# Shaping a minibinder against 4-carboxymuconolactone decarboxylase

The target is 4-carboxymuconolactone decarboxylase from Actinomadura madurae, or possibly one domain of it. The site spans several helices and neighbouring loops, and the binder has 63 residues.

Target sequence: MSARFTGQSPEEMSPEQRTLYDFFASGRRADSSAPFSLVDGAGRLQGPPAVWVLHPPLGNALEKLGAAIRYHLTLPARAREMVILMVGHHHRAPFELFAHTKAGIAAGLSPADLDALAAGRPPELTTTEERRAYEVARQLLDTGKLDEGTYADAVAGLTVERLFEVVTLVGYYTMVAVQLGAFELLPPEETGR

Starting binder sequence: MTEEEAERRFEAFFEELEKYVNYDYDDYTYDEGYDFEELIEKYFGSREEFEEYYELWYRKFPF

A model of the two together, with the target as the first chain:
Amino acid sequence: MSARFTGQSPEEMSPEQRTLYDFFASGRRADSSAPFSLVDGAGRLQGPPAVWVLHPPLGNALEKLGAAIRYHLTLPARAREMVILMVGHHHRAPFELFAHTKAGIAAGLSPADLDALAAGRPPELTTTEERRAYEVARQLLDTGKLDEGTYADAVAGLTVERLFEVVTLVGYYTMVAVQLGAFELLPPEETGR
Amino acid sequence: MTEEEAERRFEAFFEELEKYVNYDYDDYTYDEGYDFEELIEKYFGSREEFEEYYELWYRKFPF
Repeated sequence: MSARFTGQSPEEMSPEQRTLYDFFASGRRADSSAPFSLVDGAGRLQGPPAVWVLHPPLGNALEKLGAAIRYHLTLPARAREMVILMVGHHHRAPFELFAHTKAGIAAGLSPADLDALAAGRPPELTTTEERRAYEVARQLLDTGKLDEGTYADAVAGLTVERLFEVVTLVGYYTMVAVQLGAFELLPPEETGR
Repeated sequence: MTEEEAERRFEAFFEELEKYVNYDYDDYTYDEGYDFEELIEKYFGSREEFEEYYELWYRKFPF
């Protein structure tokens, strides 16, 4: 059975699509520590960039939002990756999980923490920030809203600025998960080694 | 401390980690020899250095 979306070859791209393609393709080298190659053996983009290039104005905006998240969030790394993996598991997004499990391990999530997240249970929560981020993400994924107690606790334990960061992480990675699901974008190798 | 150095250190760290941990998103198994803090010290020198390298490495993460 053929894949739903195999990506565009660079030769099929418009000039605007090619500009965005070149941006993604030049951002990784063969000796990179990235969890996967952004470009496969046929020259096609992998993961979210493969669909972002379809619409250069939207794709550029998505890239800028992702960059802002990677460069400018103040939420500690372990809490960021915990929230991202919660989103990935909630939406059952294999590519999102594939990419961010490696980042999660690097951020200090243990194998037991990863198992807990996969089962819909909290990892070890060792700081107030982690506890508040966990509950905020949980409620947003369950209902799309925060009850009064969770909101108040989050403002007190995170500040309103970091609460906004958690909310934005949930929203951004939910959108990415939906894109991956709609186009059936899967990790480049089923073994994942 | 540079992004290029962060990439090299994380590449080596993940190459070593794969000897101990299968981290497919749906099958987490690990060897008893796994010790995250020991690997941090080996490949980064200290927790403080690790945290600095991590932020540099993460900037280039694909999404």

Every structure here is computed, and each effect on binding is a judgement drawn from the modelled interface, never a measurement. Each variant is built on, and compared with, the parent sequence, meaning the best design so far. Changes are always in the binder.

## Helix 3, the tail and the central loop

Does R59Y make the binder hold the target better? No, predicted binding is worse. The binder's Arg59 lies against target Tyr71, and its backbone hydrogen-bonds to target Arg70. With tyrosine, no reliable pose emerges. A backbone bond needs no particular side chain, so the rigid ring may simply fit less well than flexible arginine.

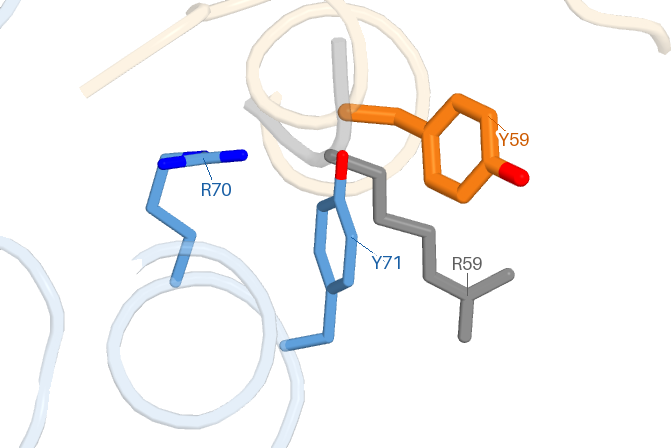
R59Y beside target Arg70 and Tyr71, with the old side chain gray, the new one orange and target residues blue. Throughout, dashed lines are the polar contacts of just the one model drawn; the discussion ignores those that don't recur across predictions.

Is the Y28F and Y58E variant an improvement? No, it is a predicted step backward, with an uncertain placement. In the parent, Tyr28 hydrogen-bonds to target Thr101, and Tyr58 to target Glu81. Phenylalanine lacks the hydroxyl, while glutamate would bring like charges together. Either could be responsible.

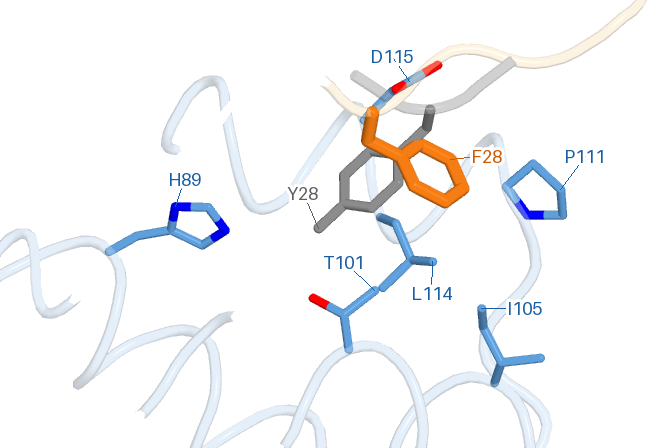
Y28F among target Thr101, Ile105, Pro111, Leu114 and Asp115.

What is K60R likely to do to binding? Likely very little. The binder's Lys60 only grazes target Arg28. Arginine adds hydrogen bonds with target Gly27 and Arg28, but its positive charge near the latter may cancel the benefit. The parent stays.

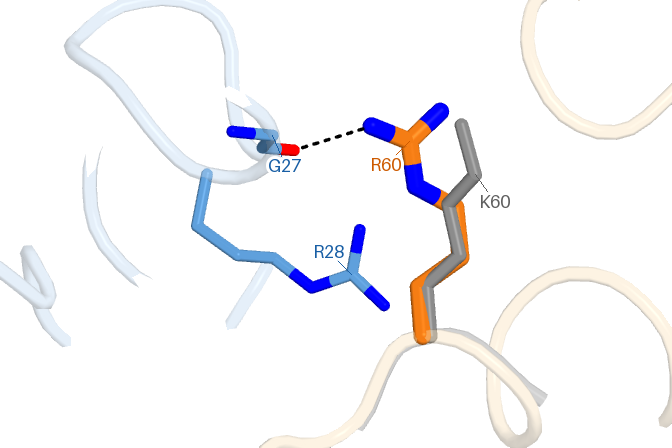
K60R near target Gly27 and Arg28.

Up, down or flat: where do K60Q and F63L take binding? Up, by prediction, and this variant becomes the parent sequence. Gln60 only brushes the target but removes a positive charge near its Arg28. Leu63 keeps target Phe36, Pro48 and Phe95 and adds Leu38 and Pro49, though two backbone hydrogen bonds go. The pair's separate contributions are unknown.

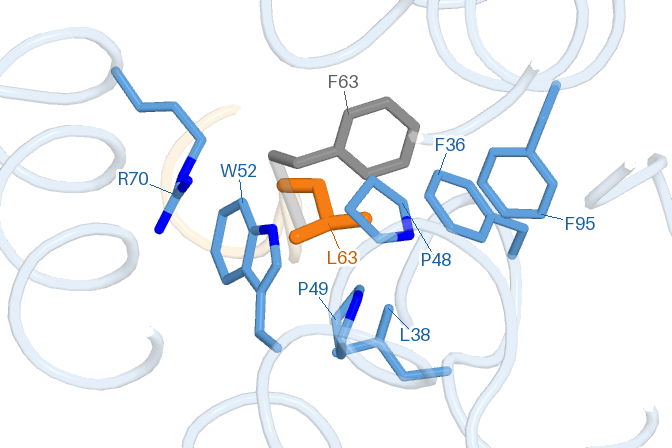
F63L among target Phe36, Leu38, Pro48, Pro49 and Phe95.

## The central loop and the middle of helix 3

Do Y30T and R47H make the binder bind better? No, predicted binding falls sharply and the pose is unreliable. The parent's Tyr30 covers target Pro111, Ala112 and Asp115, a span threonine is probably too short for. Histidine should ease the repulsion between binder Arg47 and target Arg78, but any benefit is hidden.

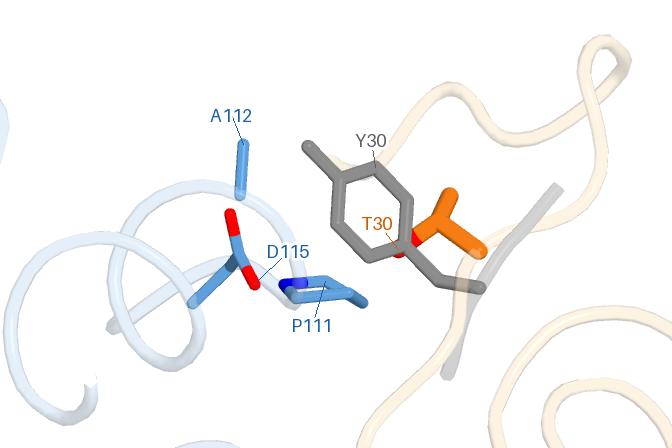
Y30T laid onto the parent's pose, beside target Pro111, Ala112 and Asp115.

Does F50M improve on the parent? Yes, it is a predicted improvement and is carried forward. The binder's Phe50 touches target Ala106 and Gly108, while methionine keeps only Ala106. Nearby, binder Glu51 gains a hydrogen bond to the backbone of target Ala77, and binder Glu55 regains a salt bridge with target Arg80. The flexible side chain may let helix 3 settle better.

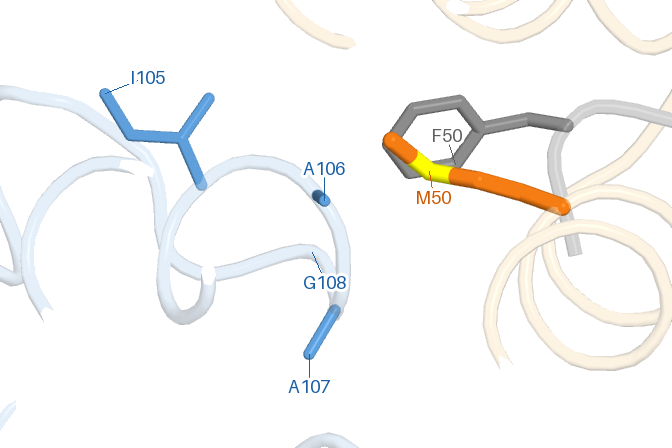
F50M against target Ile105, Ala106, Ala107 and Gly108.

What are Y25R and Y54H likely to do? Likely weaken binding greatly. The binder's Tyr25 rests on target Pro94, Leu97, Phe98 and Pro187, a nonpolar patch where arginine finds no lasting contact. Binder Tyr54 covers target Ala77, Ala106 and Ala107 and hydrogen-bonds to Glu81; the shorter histidine reaches only Ala106 and Ala107. Both losses may matter.

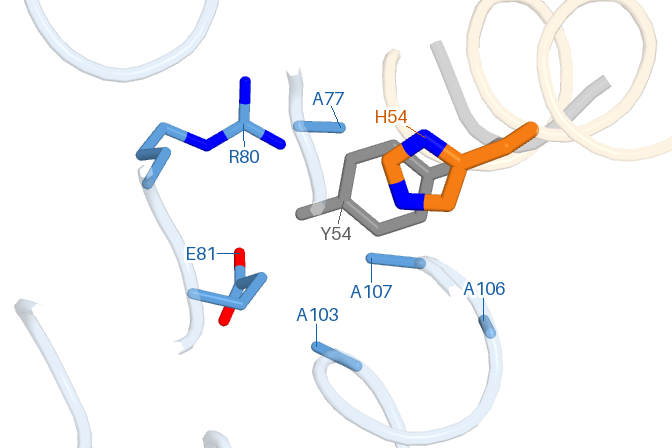
Y54H near target Ala77, Glu81, Ala106 and Ala107.

Up, down or flat for Y28F with Y54I? Down, in the prediction. The binder's Phe28 stays on target Pro111 and Leu114, trading Asp115 for Thr101. Binder Ile54 keeps all three target alanines but cannot hydrogen-bond to Glu81. Nonpolar contact largely survives, which suggests that one or both hydroxyls count.

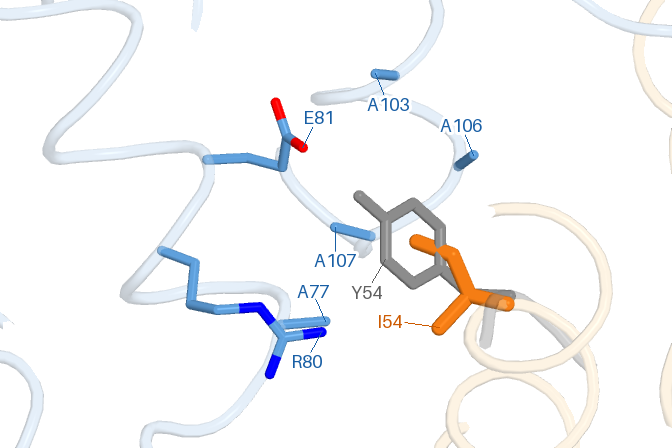
Y54I near target Ala77, Glu81, Ala106 and Ala107.

## Helix 1 and its surroundings

Do E7T and L17I strengthen binding? No, predicted binding stays about the same, and neither is kept. Threonine removes the binder's negative charge near target Asp31 but makes little contact. At binder position 17, isoleucine touches target Pro111 where leucine touches Ile105, exchanging one nonpolar partner for another.

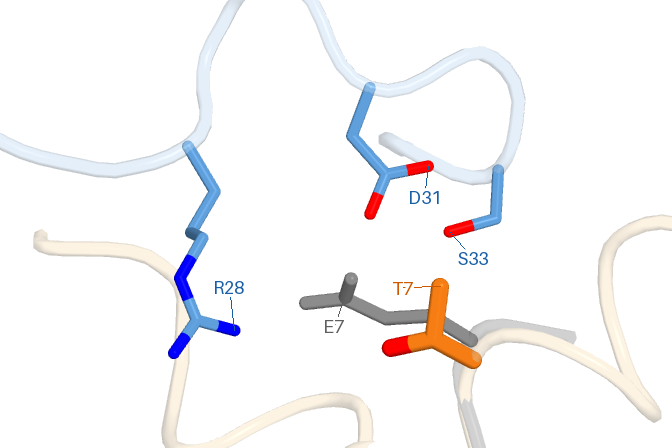
E7T near target Arg28, Asp31 and Ser33.

Is F10V with F14H an improvement? No, it is a large predicted step backward, without a dependable pose. Both binder phenylalanines lie on target Ala106, and Phe14 also covers Lys102 and Ile105. A small valine and a polar histidine probably leave this surface poorly covered.

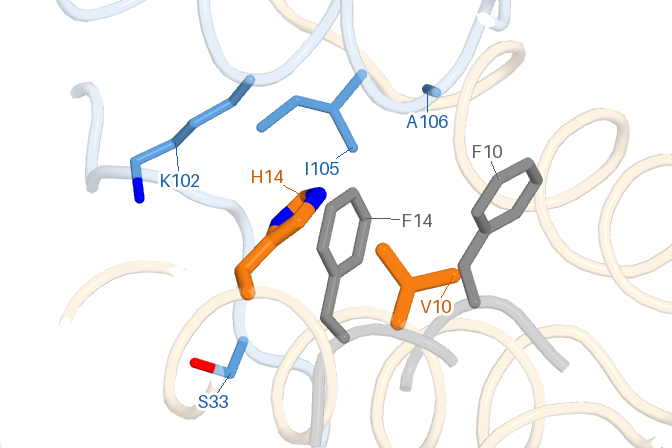
F10V and F14H facing target Ser33, Lys102, Ile105 and Ala106.

What is F10L likely to do? Likely nothing much, so the parent stays. Leucine touches target Ala106 just as phenylalanine does. Binder position 10 apparently needs no ring, which hints that the previous loss comes from histidine at 14, valine's shorter reach, or both.

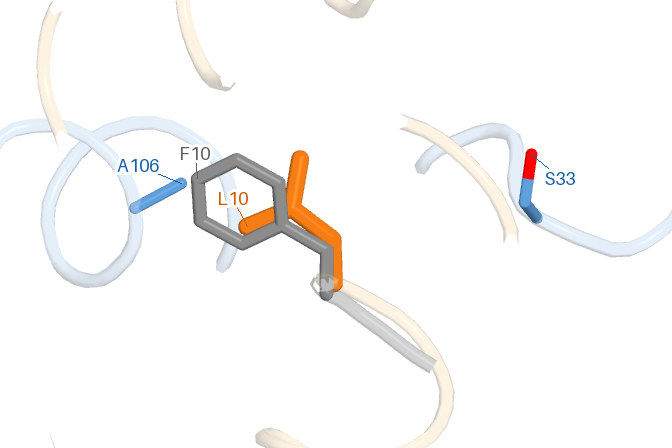
F10L near target Ser33 and Ala106.

Up, down or flat for E7R with E51K? Down, as computed. The binder's Arg7 turns a repulsion into a salt bridge with target Asp31. Binder Lys51, however, loses glutamate's packing and backbone hydrogen bond at target Ala77, in a region bearing Arg78 and Arg80. That loss plausibly outweighs the new bridge.

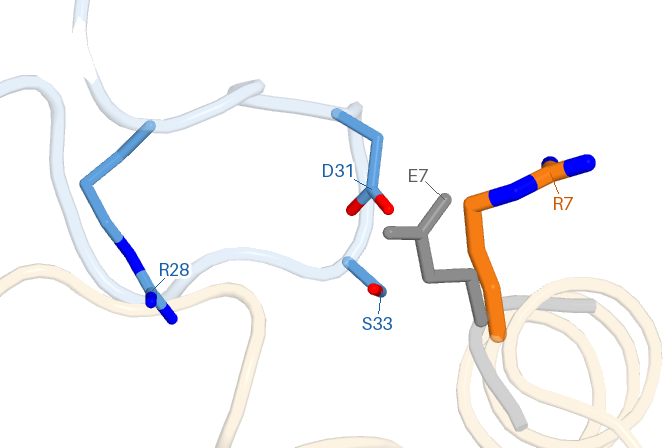
E7R near target Arg28, Asp31 and Ser33.

## Ring positions across the interface

Do T29D and L63F make the binder bind better? No, predicted binding is roughly unchanged, and the parent stays. Binder position 29 has no lasting target contact either way. Phe63 keeps target Phe36 and Pro48 and adds Phe95 and Ala99, but loses leucine's backbone bonds to Arg70 and Tyr173. This pocket seems to accept either side chain.

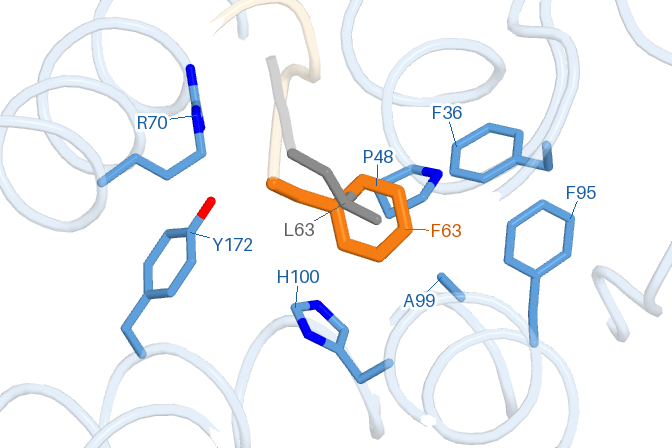
L63F among target Phe36, Pro48, Arg70, Phe95 and Ala99.

Does F14E with F36L improve on the parent? No, it is predicted to be far worse, and its placement is doubtful. Glutamate puts a charge where binder Phe14 covers target Ile105 and Ala106. The binder's Phe36 spreads over target Ile105 and Gly108 through Pro111, a surface leucine may not span.

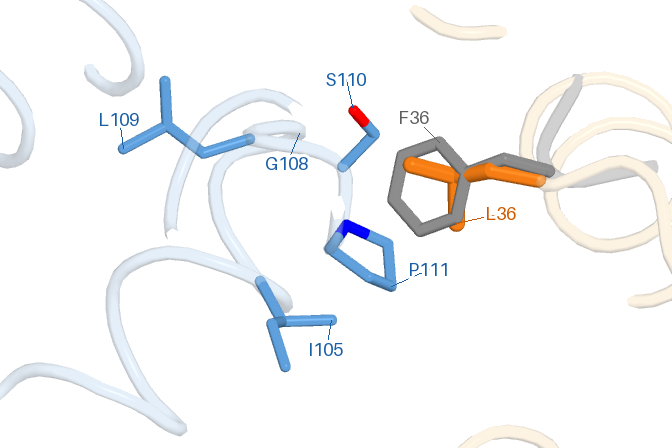
F36L laid onto the parent's pose, beside target Ile105 and Gly108 through Pro111.

What are Y30F and Y54L likely to do? Likely diminish binding severely, with no trustworthy pose. Binder position 30 keeps its ring but loses the hydroxyl, although the parent shows only packing there. Leucine at 54 cannot supply tyrosine's hydrogen bond to target Glu81. These contacts do not fully explain so large a drop.

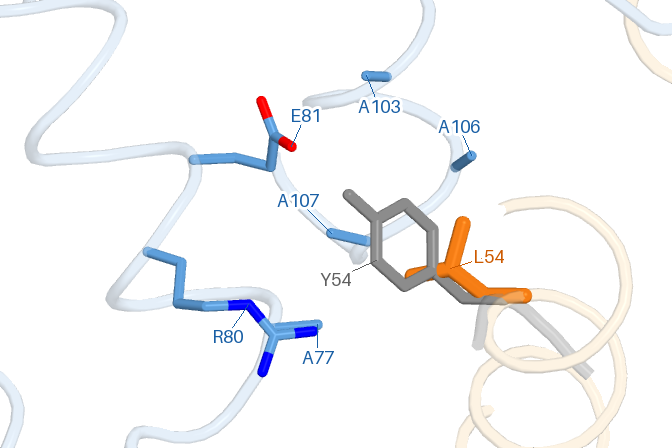
Y54L near target Ala77, Glu81, Ala106 and Ala107.

Up, down or flat for M50L with Y54A? Far down, by prediction. The binder's Leu50 and Ala54 merely skim target Ala106, which their predecessors pack against. Position 54 also loses target Ala77, Glu81 and Ala107, and binder Glu51 loses its hydrogen bond. Helix 3 seems left with too little support.

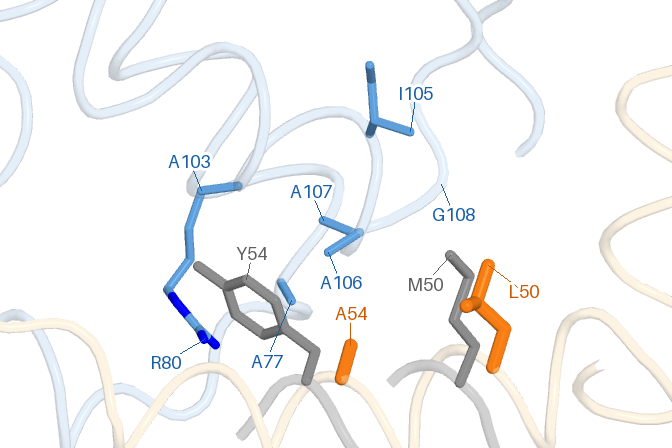
M50L and Y54A facing target Ala77, Ala106, Ala107 and Gly108.

Do Y23F and W57Y make the binder bind better? Yes, predicted binding goes up, and both are kept. Binder Phe23 retains tyrosine's contacts with target Thr101, Lys102 and Ile105. Tyr57 gives up tryptophan's packing on target Pro35, Ala103 and Ala106, but hydrogen-bonds to Asp31 as well as Ser33. Binder Glu18 also gains a salt bridge with target Lys102. Neither change is tested alone.

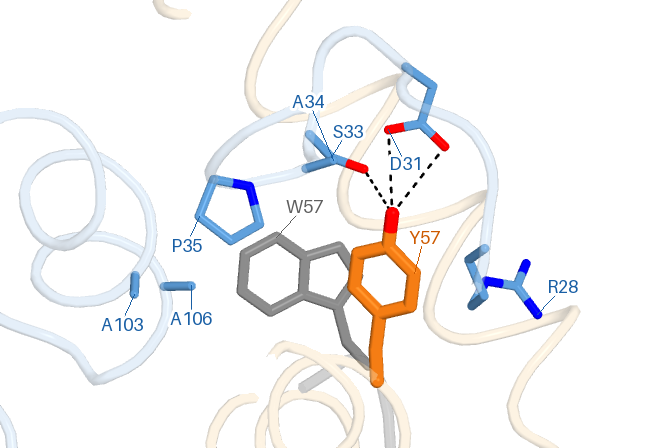
W57Y near target Asp31, Ser33, Pro35, Ala103 and Ala106.

## What this target wants

The best design carries Y23F, F50M, W57Y, K60Q and F63L. Its modelled interface is confident, and it is predicted to bind far better than the start.

Final binder sequence: MTEEEAERRFEAFFEELEKYVNFDYDDYTYDEGYDFEELIEKYFGSREEMEEYYELYYRQFPL

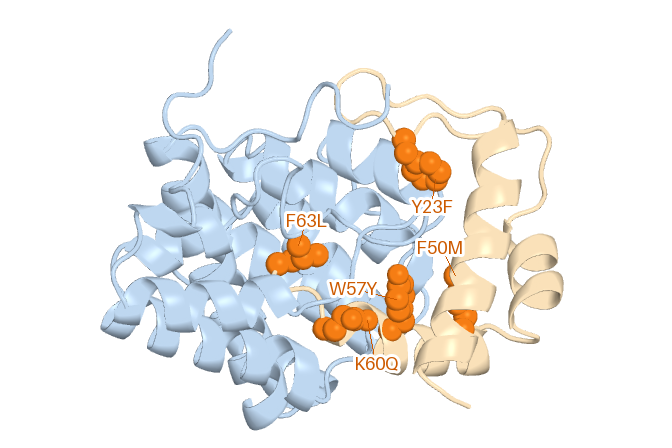
The whole final complex, with the target pale blue, the binder pale orange and side chains that differ from the start as orange spheres.

The predictions favor broad nonpolar cover over the target's stretch from Lys102 to Pro111, supplied by binder Phe14, Phe23 and Phe36, with flexible Met50 beside them. They also favor tyrosine at binder positions 25, 28, 30 and 54. Tyr54 suits its place by covering target alanines while bonding to Glu81. Every variant replacing it fares worse, though these positions are only ever changed in pairs.

Around this core, the favored binder has Glu51 and Glu55 near target Ala77 and Arg80, Tyr57 bonding to target Asp31 and Ser33, and neutral Gln60 beside target Arg28. Leucine or phenylalanine serves at binder positions 10 and 63.

The predictions discourage shrinking the core rings, putting charge on nonpolar patches, replacing binder Arg59 with tyrosine, and counting on an added hydrogen bond or salt bridge without checking what is lost elsewhere.